# Shaping a nanobody to fit a Trm112 family protein

The target was a Trm112 family protein from Gammaproteobacteria, and the starting design was a 117-residue nanobody.

Target sequence: MDPRLLEILCCPITRRPLQELKSEVLDRVNKAIASGKVRNHGGAEIHESLAGALVTTDGDLVYPVRDGVPVLLEEECIHWAAFND

Starting nanobody: QVQLQESGGGLVEAGGSLRLSCLGSGLFSSLNAVGWFRQAPGKEREFVASIQSYDGGTNYADSVKGRFTISRDNAKNTVYLQMSSLKPEDTAVYYCAGAESLYSLVWGQGTQVTVSS

Modelled complex:
């Protein structure tokens, strides 16, 4: 991935840079999705595993990537740090 | 396929203003975001500003906040960079870039901005 691509994308909530969610963390997010315990910011239950994601640099706000396209909408993000705790 | 063409560069005195345009062709409306980068001689290309397609949200490098404004005109397939209070350190080639996907970044050819003291 070209790092300058990530520089022109930003978090719709914080307006801060995003990074690619590492595969280890993505696997943990997908395990949580499979257990049926994940809701996005808009309140919808997440049932489908993620092929990829972007995350804020603090690791908290996770945005799904669908068919190579990031879903950068406030209601679609997962509050991962709070969920994990 | 998207192609980007910058225009509007030139020579301007410090404290002056200049507006850059990034004209898109093809599937310009399908880009996730459009941004401006700049490259001064002997330096790496650096981020300047971006505008998101979904909500029109903008982001700026700290060095240009308050002086530069990025905007988009969907009817003209154009993204603008309005530059004000220009400084000699703003001298660079300015490039437009578009995010087609997480794996595809499209670049324009660049337009020169020179700020004289």
């Amino acid at each position: 991935m070209d790092p300058r691509l990530l520089e022109i994308l930003c978090c719709p909530i914080t307006r801060r840079p995003l990074q690619e969610l590492k595969s280890e963390v993505l696997d943990r997010v997908n395990k949580a999705i499979a257990s049926g315990k994940v809701r996005n910011h808009g309140g919808a239950e997440i049932h489908e595993s993620l092929a990829g994601a972007l995350v804020t640099t603090d690791g908290d706000l996770v945005y799904p990537v669908r068919d190579g396209v990031p879903v950068l909408l406030e209601e679609e993000c997962i509050h991962w740090a709070a969920f994990n705790d | 396929q998207v192609q980007l063409q910058e225009s509007g560069g030139g020579l301007v005195e410090a404290g002056g203003s200049l507006r850059l345009s990034c004209l898109g062709s093809g599937l310009f409306s399908s880009l996730n975001a459009v941004g401006w980068f700049r490259q001064a001689p002997g330096k790496e290309r650096e981020f300047v500003a971006s505008i998101q397609s979904y909500d029109g949200g903008t982001n700026y490098a700290d060095s240009v906040k308050g002086r530069f404004t990025i905007s988009r005109d969907n009817a003209k397939n154009t993204v603008y960079l309005q530059m004000s209070s220009l400084k000699p350190e703003d001298t660079a080639v300015y490039y437009c870039a578009g995010a087609e996907s997480l794996y595809s970044l499209v670049w324009g050819q660049g337009t020169q901005v020179t700020v004289s003291s």

Residues are numbered sequentially along each chain, not by an antibody scheme. Every structure and binding outcome here was computed, and none was measured in an experiment.

The nanobody sat against the target's N-terminal helix and nearby loops. Binder residues A33, F37, F47, S50 and A99 surrounded target I8, whose backbone formed hydrogen bonds with S50 and Q52. In CDR2, Y54 rested on target L73 and D55 made a salt bridge with target R15. In CDR3, L102 reached a hydrophobic patch around target V65, while L105 lay along the helix.

Each round mutated the best design so far, called the parent sequence, and was judged against it.

## Around the N-terminal helix

Round 1 combined A33→V, Y54→N and Y103→K, at binder positions that touched target I8, L73 and G68, respectively. The variant was predicted to bind about as well as the parent sequence, which was kept. V33 reached target L9 and N54 hydrogen-bonded to the backbone of target L72, but Q52 lost its bond to target I8 and K103 left G68. Gains and losses may have cancelled.

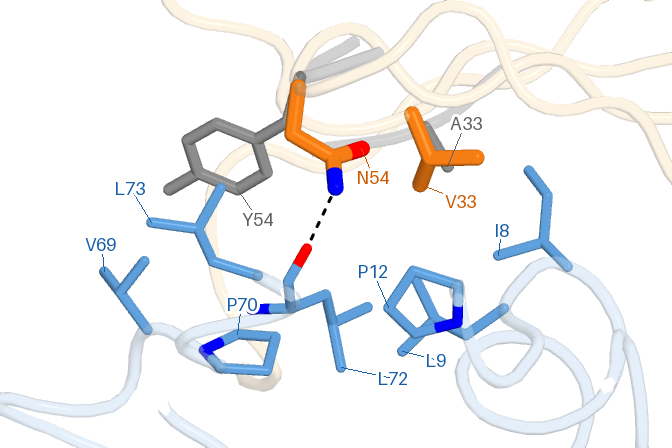
Y54→N and A33→V near target I8, L9, L72 and L73, with old side chains in gray, new ones in orange and target residues in blue. Each close-up shows one of several predicted models, with close polar atoms joined by dashes; the text counts only contacts that most of the models share.

Round 2 made L105→Y, replacing a leucine that lay against target R4 and L5. In the prediction it performed worse than the parent sequence and was dropped. No reliable binding arrangement emerged, so the cause is uncertain, but a rigid aromatic ring may be too bulky this close to the helix.

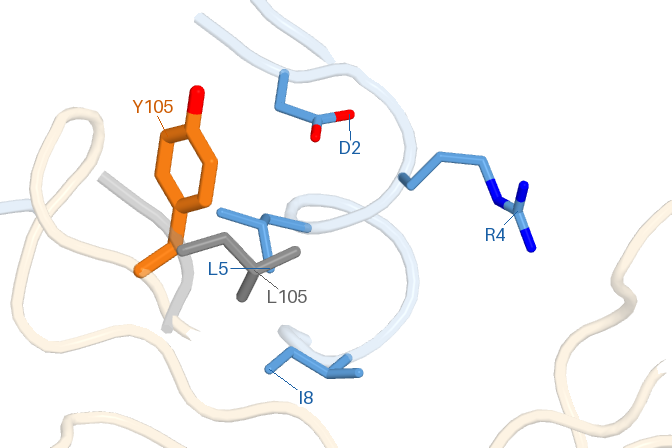
L105→Y beside target R4, L5 and I8.

Round 3 tried A99→H at the base of CDR3, where alanine touched only target I8. The modelled grip was far tighter than before, and this became the parent sequence. H99 nestled among target L5, I8, L9 and P70 and hydrogen-bonded to the backbone of L5. Histidine probably filled space that alanine had left empty, offering both a flat ring for nonpolar neighbors and a nitrogen for the backbone.

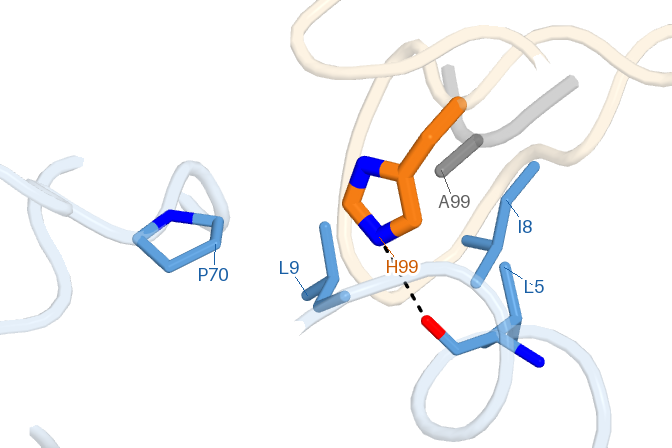
A99→H among target L5, I8, L9 and P70.

## The loops flanking the helix

Round 4 paired L102→I with S104→D. L102 contacted target M1, L54, V65 and P70 and shared a backbone hydrogen bond with G68, while S104 only grazed target L5. The pair was predicted to destabilize the complex severely and was discarded. I102 kept most of those contacts but lost target L54, and D104 still grazed L5. A negative charge near a hydrophobic surface could be costly, though neither mutation was tested alone.

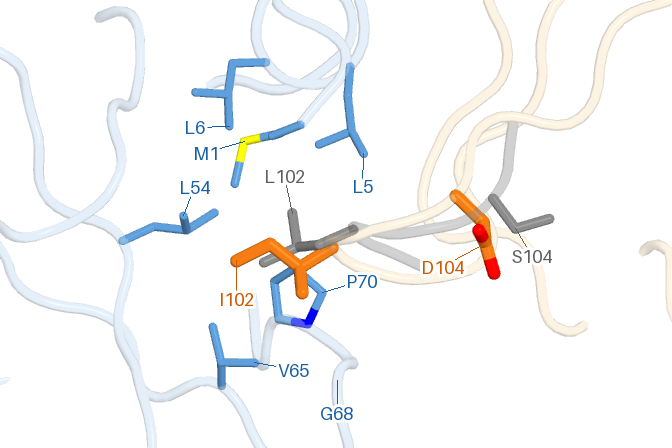
L102→I and S104→D near target M1, L5, L54, V65 and P70.

Round 5 made Q52→F in CDR2, where glutamine hydrogen-bonded to the backbone of target I8 and touched L9 and C10. Predicted engagement of the target was essentially unchanged, and the parent sequence stayed. F52 retained only the L9 contact. The hydrogen bond was apparently dispensable, or the ring's nonpolar surface made up for it.

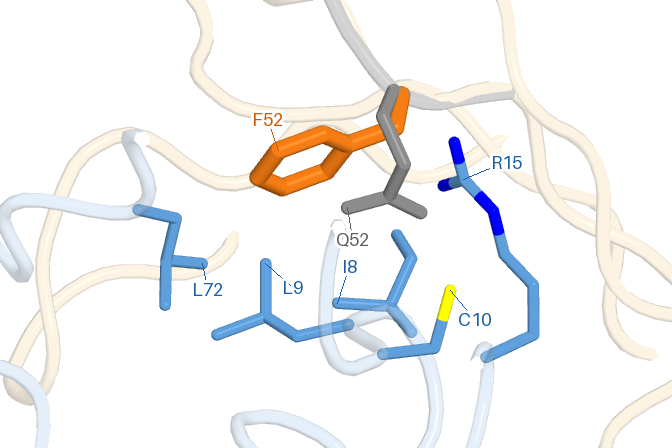
Q52→F near target I8, L9 and C10.

Round 6 combined G57→L and Y103→G. G57 had sat at the edge of target R15, and Y103 against target G68. Computed binding trailed far behind that of the parent sequence, so both were dropped. The model could not place this variant with confidence. Replacing a glycine can strain a turn and adding one can loosen a loop, so either change might have been responsible.

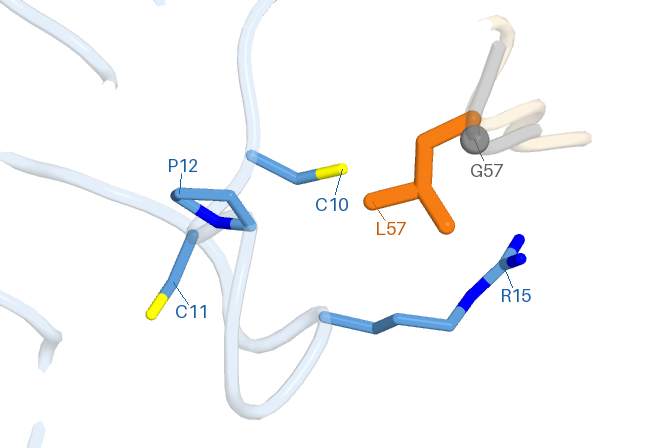
G57→L near target C10, P12 and R15.

Round 7 joined N32→V in CDR1 with L102→I. N32 only brushed target V69 and P70, while L102 occupied the patch formed by target M1, L54, V65 and P70. This variant was predicted to bind better and became the parent sequence. V32 settled against target L9, Q52 gained a hydrogen bond to the backbone of target C10, and I102 again gave up L54.

Valine plausibly suited this nonpolar surface better than asparagine, although the credit belongs to the pair. Isoleucine was evidently acceptable at 102 here, which casts some suspicion on the aspartate in round 4.

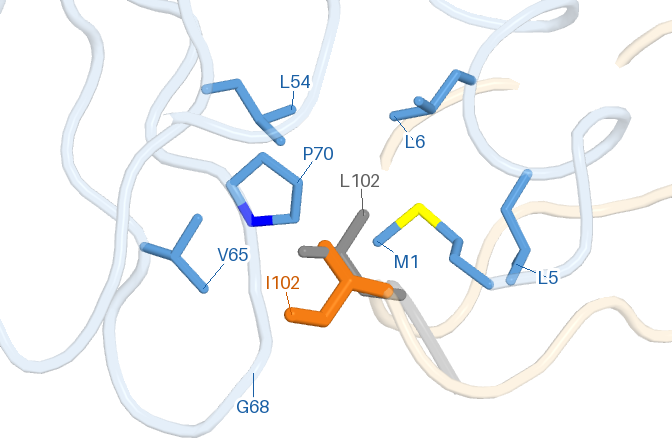
L102→I near target M1, L54, V65, G68 and P70.

Round 8 changed CDR2 with Q52→L, D55→M and G57→S. Q52 hydrogen-bonded to the backbone of target I8 and C10, D55 held the salt bridge with target R15, and G57 skimmed that same arginine. The variant performed better in the model, and all three mutations entered the parent sequence.

L52 lay against target L9, C10, P12 and L72, and M55 spread over target P12, L73 and E74. S57 hydrogen-bonded to the backbone of target P12, while binder T58 picked up R15. Broader hydrophobic coverage and new hydrogen bonds seem to have outweighed the lost polar contacts, though no single mutation can be credited.

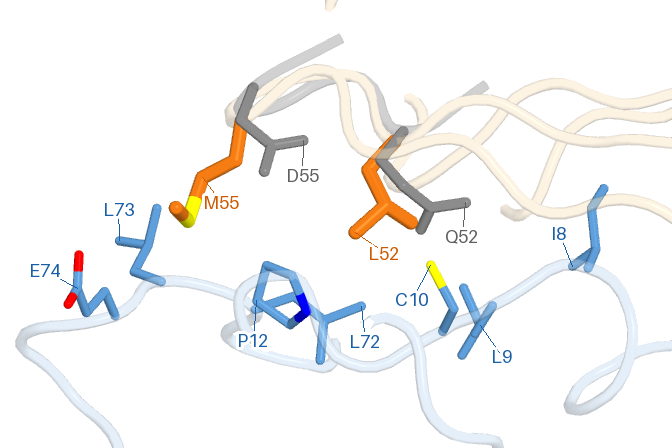
Q52→L and D55→M near target L9, C10, P12, L72, L73 and E74.

## CDR3 and the edges of the interface

Round 9 introduced Y54→E, S101→N and S104→Q. Y54 rested on target L73, both serines lightly touched target L5, and S101 also brushed G68. The predicted grip was no tighter or looser than before, and none was kept. E54 still met L73, the new amides stayed peripheral, and binder Y103 moved onto G68. The interface had changed little.

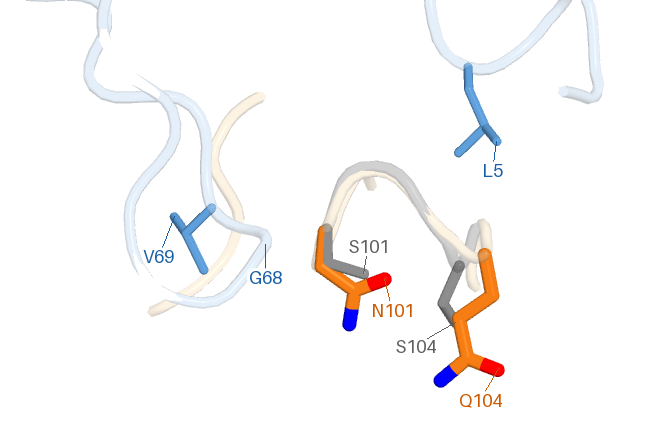
S101→N and S104→Q near target L5, G68 and V69.

Round 10 made L52→E, Y103→W and L105→T. L52 covered target L9, C10, P12 and L72, Y103 was by then only loosely near target L5 and G68, and L105 lined target R4, L5 and I8. The set was predicted to destabilize the complex greatly and was rejected. It gave no trustworthy bound structure. Putting a charge in one hydrophobic contact and shrinking another could both hurt, and the tryptophan may have contributed.

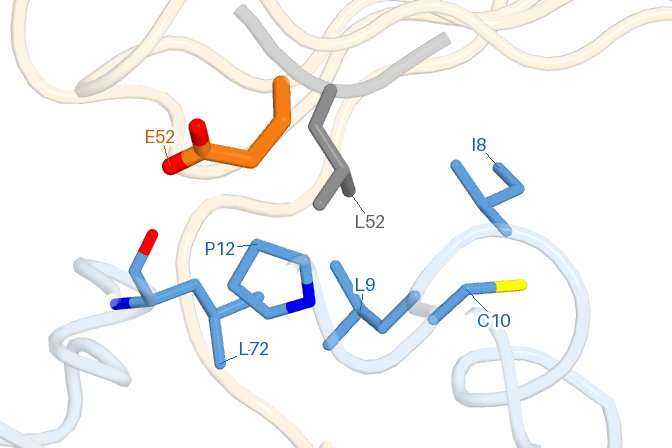
L52→E near target L9, C10, P12 and L72.

Round 11 paired E100→K with S101→N. E100 just reached target V69, and S101 grazed target L5 and G68. The computed outcome for engagement was no real change, so the parent sequence stood. Both new side chains made only glancing contacts, which may explain the lack of effect.

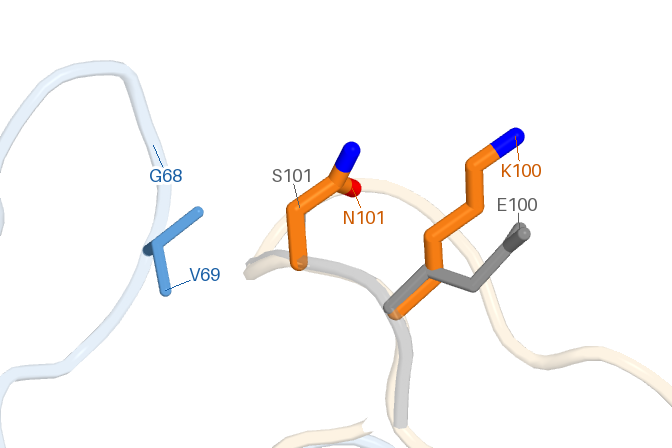
S101→N and E100→K near target G68 and V69.

Round 12 tested E100→K alone, at that same faint contact with target V69. Predicted binding resembled that of the parent sequence, and the mutation was not adopted. K100 remained as marginal as the glutamate, suggesting that the target hardly senses charge here.

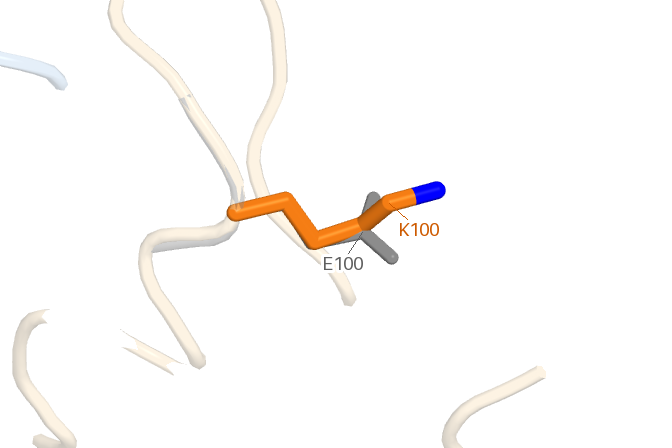
E100→K, with no target residue close enough to be drawn.

Round 13 isolated Y54→E, replacing the ring that rested on target L73. This variant was predicted to bind far worse and was dropped. E54 still touched L73, so the contacts do not explain the loss. A carboxylate is a poor partner for leucine, but the same mutation was tolerated in round 9, so its cost apparently depended on the surrounding sequence.

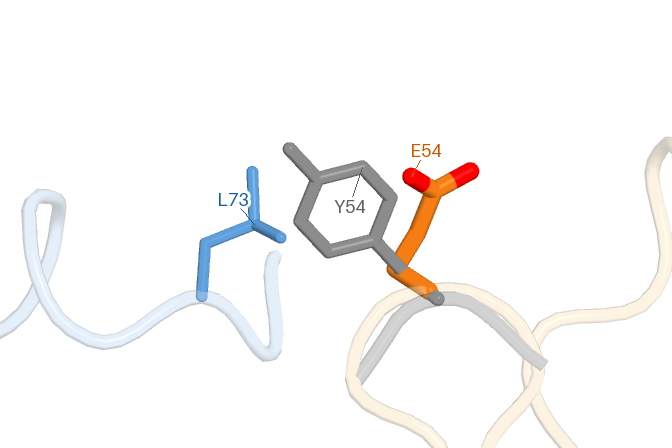
Y54→E beside target L73.

## The I8 site and its surroundings

Round 14 combined V34→I, G35→R and Y103→R. V34 and G35 were in slight contact with target I8, and Y103 with target L5 and G68. The variant performed far worse than the parent sequence in the prediction and was discarded. Its placement was unreliable. An arginine at 35 might crowd the space that receives I8, but the other mutations cannot be ruled out.

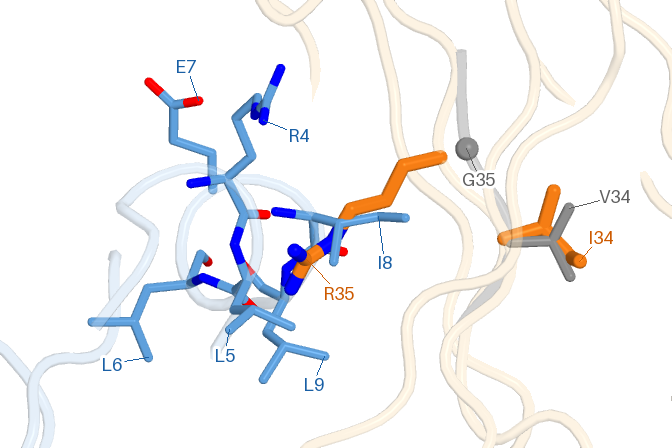
G35→R and V34→I near target R4, L5, I8 and L9, with the variant laid onto the earlier design's pose.

Round 15 tried S101→N by itself, where serine grazed target L5 and G68. The modelled grip was looser than before, and serine stayed. N101 pressed against G68, binder H99 lost its packing against target L5, and binder V32 shifted from target L72 to P70. That rearrangement may have been costly, although rounds 9 and 11 carried N101 without a net loss.

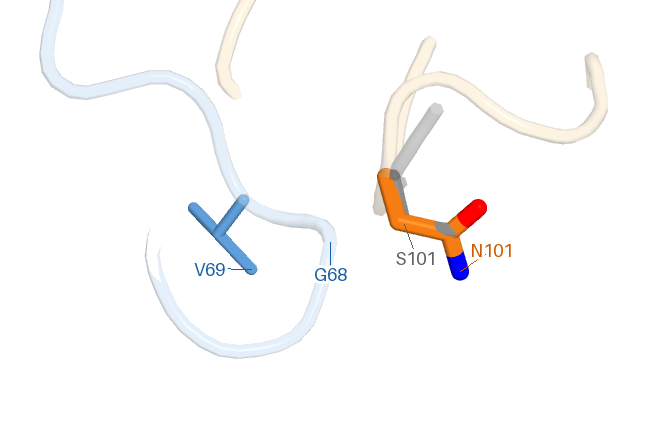
S101→N near target G68 and V69.

Round 16 made Y54→D, T58→V and S104→L. Y54 lay on target L73, T58 hydrogen-bonded to target R15, and S104 brushed target L5. The mutations were predicted to destabilize the complex heavily, and none was retained. The model found no convincing arrangement. Valine cannot make threonine's side-chain hydrogen bond, and aspartate is ill-suited to leucine, but the individual costs are unknown.

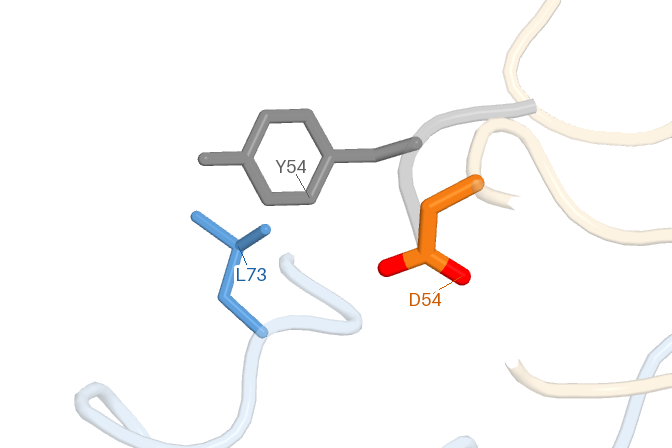
Y54→D beside target L73, with the variant laid onto the earlier design's pose.

Round 17 tested S104→Q alone, at the light contact with target L5. Predicted engagement was about the same, and the parent sequence was kept. Q104 also only skimmed L5, suggesting room for a neutral polar side chain but little to gain from one.

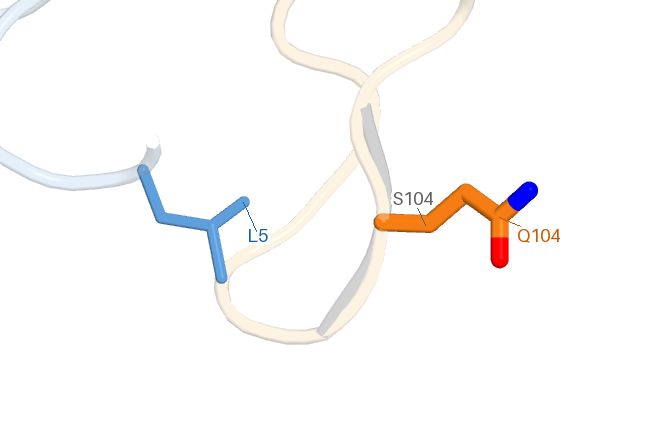
S104→Q beside target L5.

## What this target wants

The best design came from round 8 and carried N32→V, Q52→L, D55→M, G57→S, A99→H and L102→I. It was predicted to bind far better than the starting nanobody, with a confidently modelled interface.

Final nanobody: QVQLQESGGGLVEAGGSLRLSCLGSGLFSSLVAVGWFRQAPGKEREFVASILSYMGSTNYADSVKGRFTISRDNAKNTVYLQMSSLKPEDTAVYYCAGHESIYSLVWGQGTQVTVSS

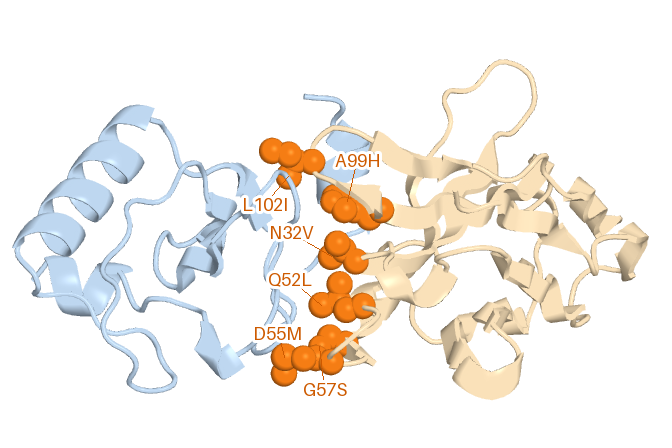
The final complex, with the target in pale blue, the binder in pale orange and side chains that differ from the start as orange spheres.

The predictions favor enclosing the target's N-terminal helix, especially I8, with binder F37, F47, S50, H99 and L105. The clearest single gain was histidine at 99, which combined nonpolar contact with a backbone hydrogen bond.

On either side, they favor aliphatic side chains: binder V32, L52 and M55 over target L9, P12, L72 and L73, and I102 on the patch around target V65 and P70. Small hydroxyl side chains at binder 57 and 58 supplied hydrogen bonds to target P12 and R15. These residues arrived or gained their contacts in combinations, so their separate contributions remain uncertain.

The predictions argue against tyrosine at binder 105 and against glutamate at 54 or asparagine at 101 as lone changes. Charges at 35, 52 and 104 are also suspect, though they were seen only alongside other mutations. Lysine at 100 and glutamine at 104 were tolerated but offered no predicted gain.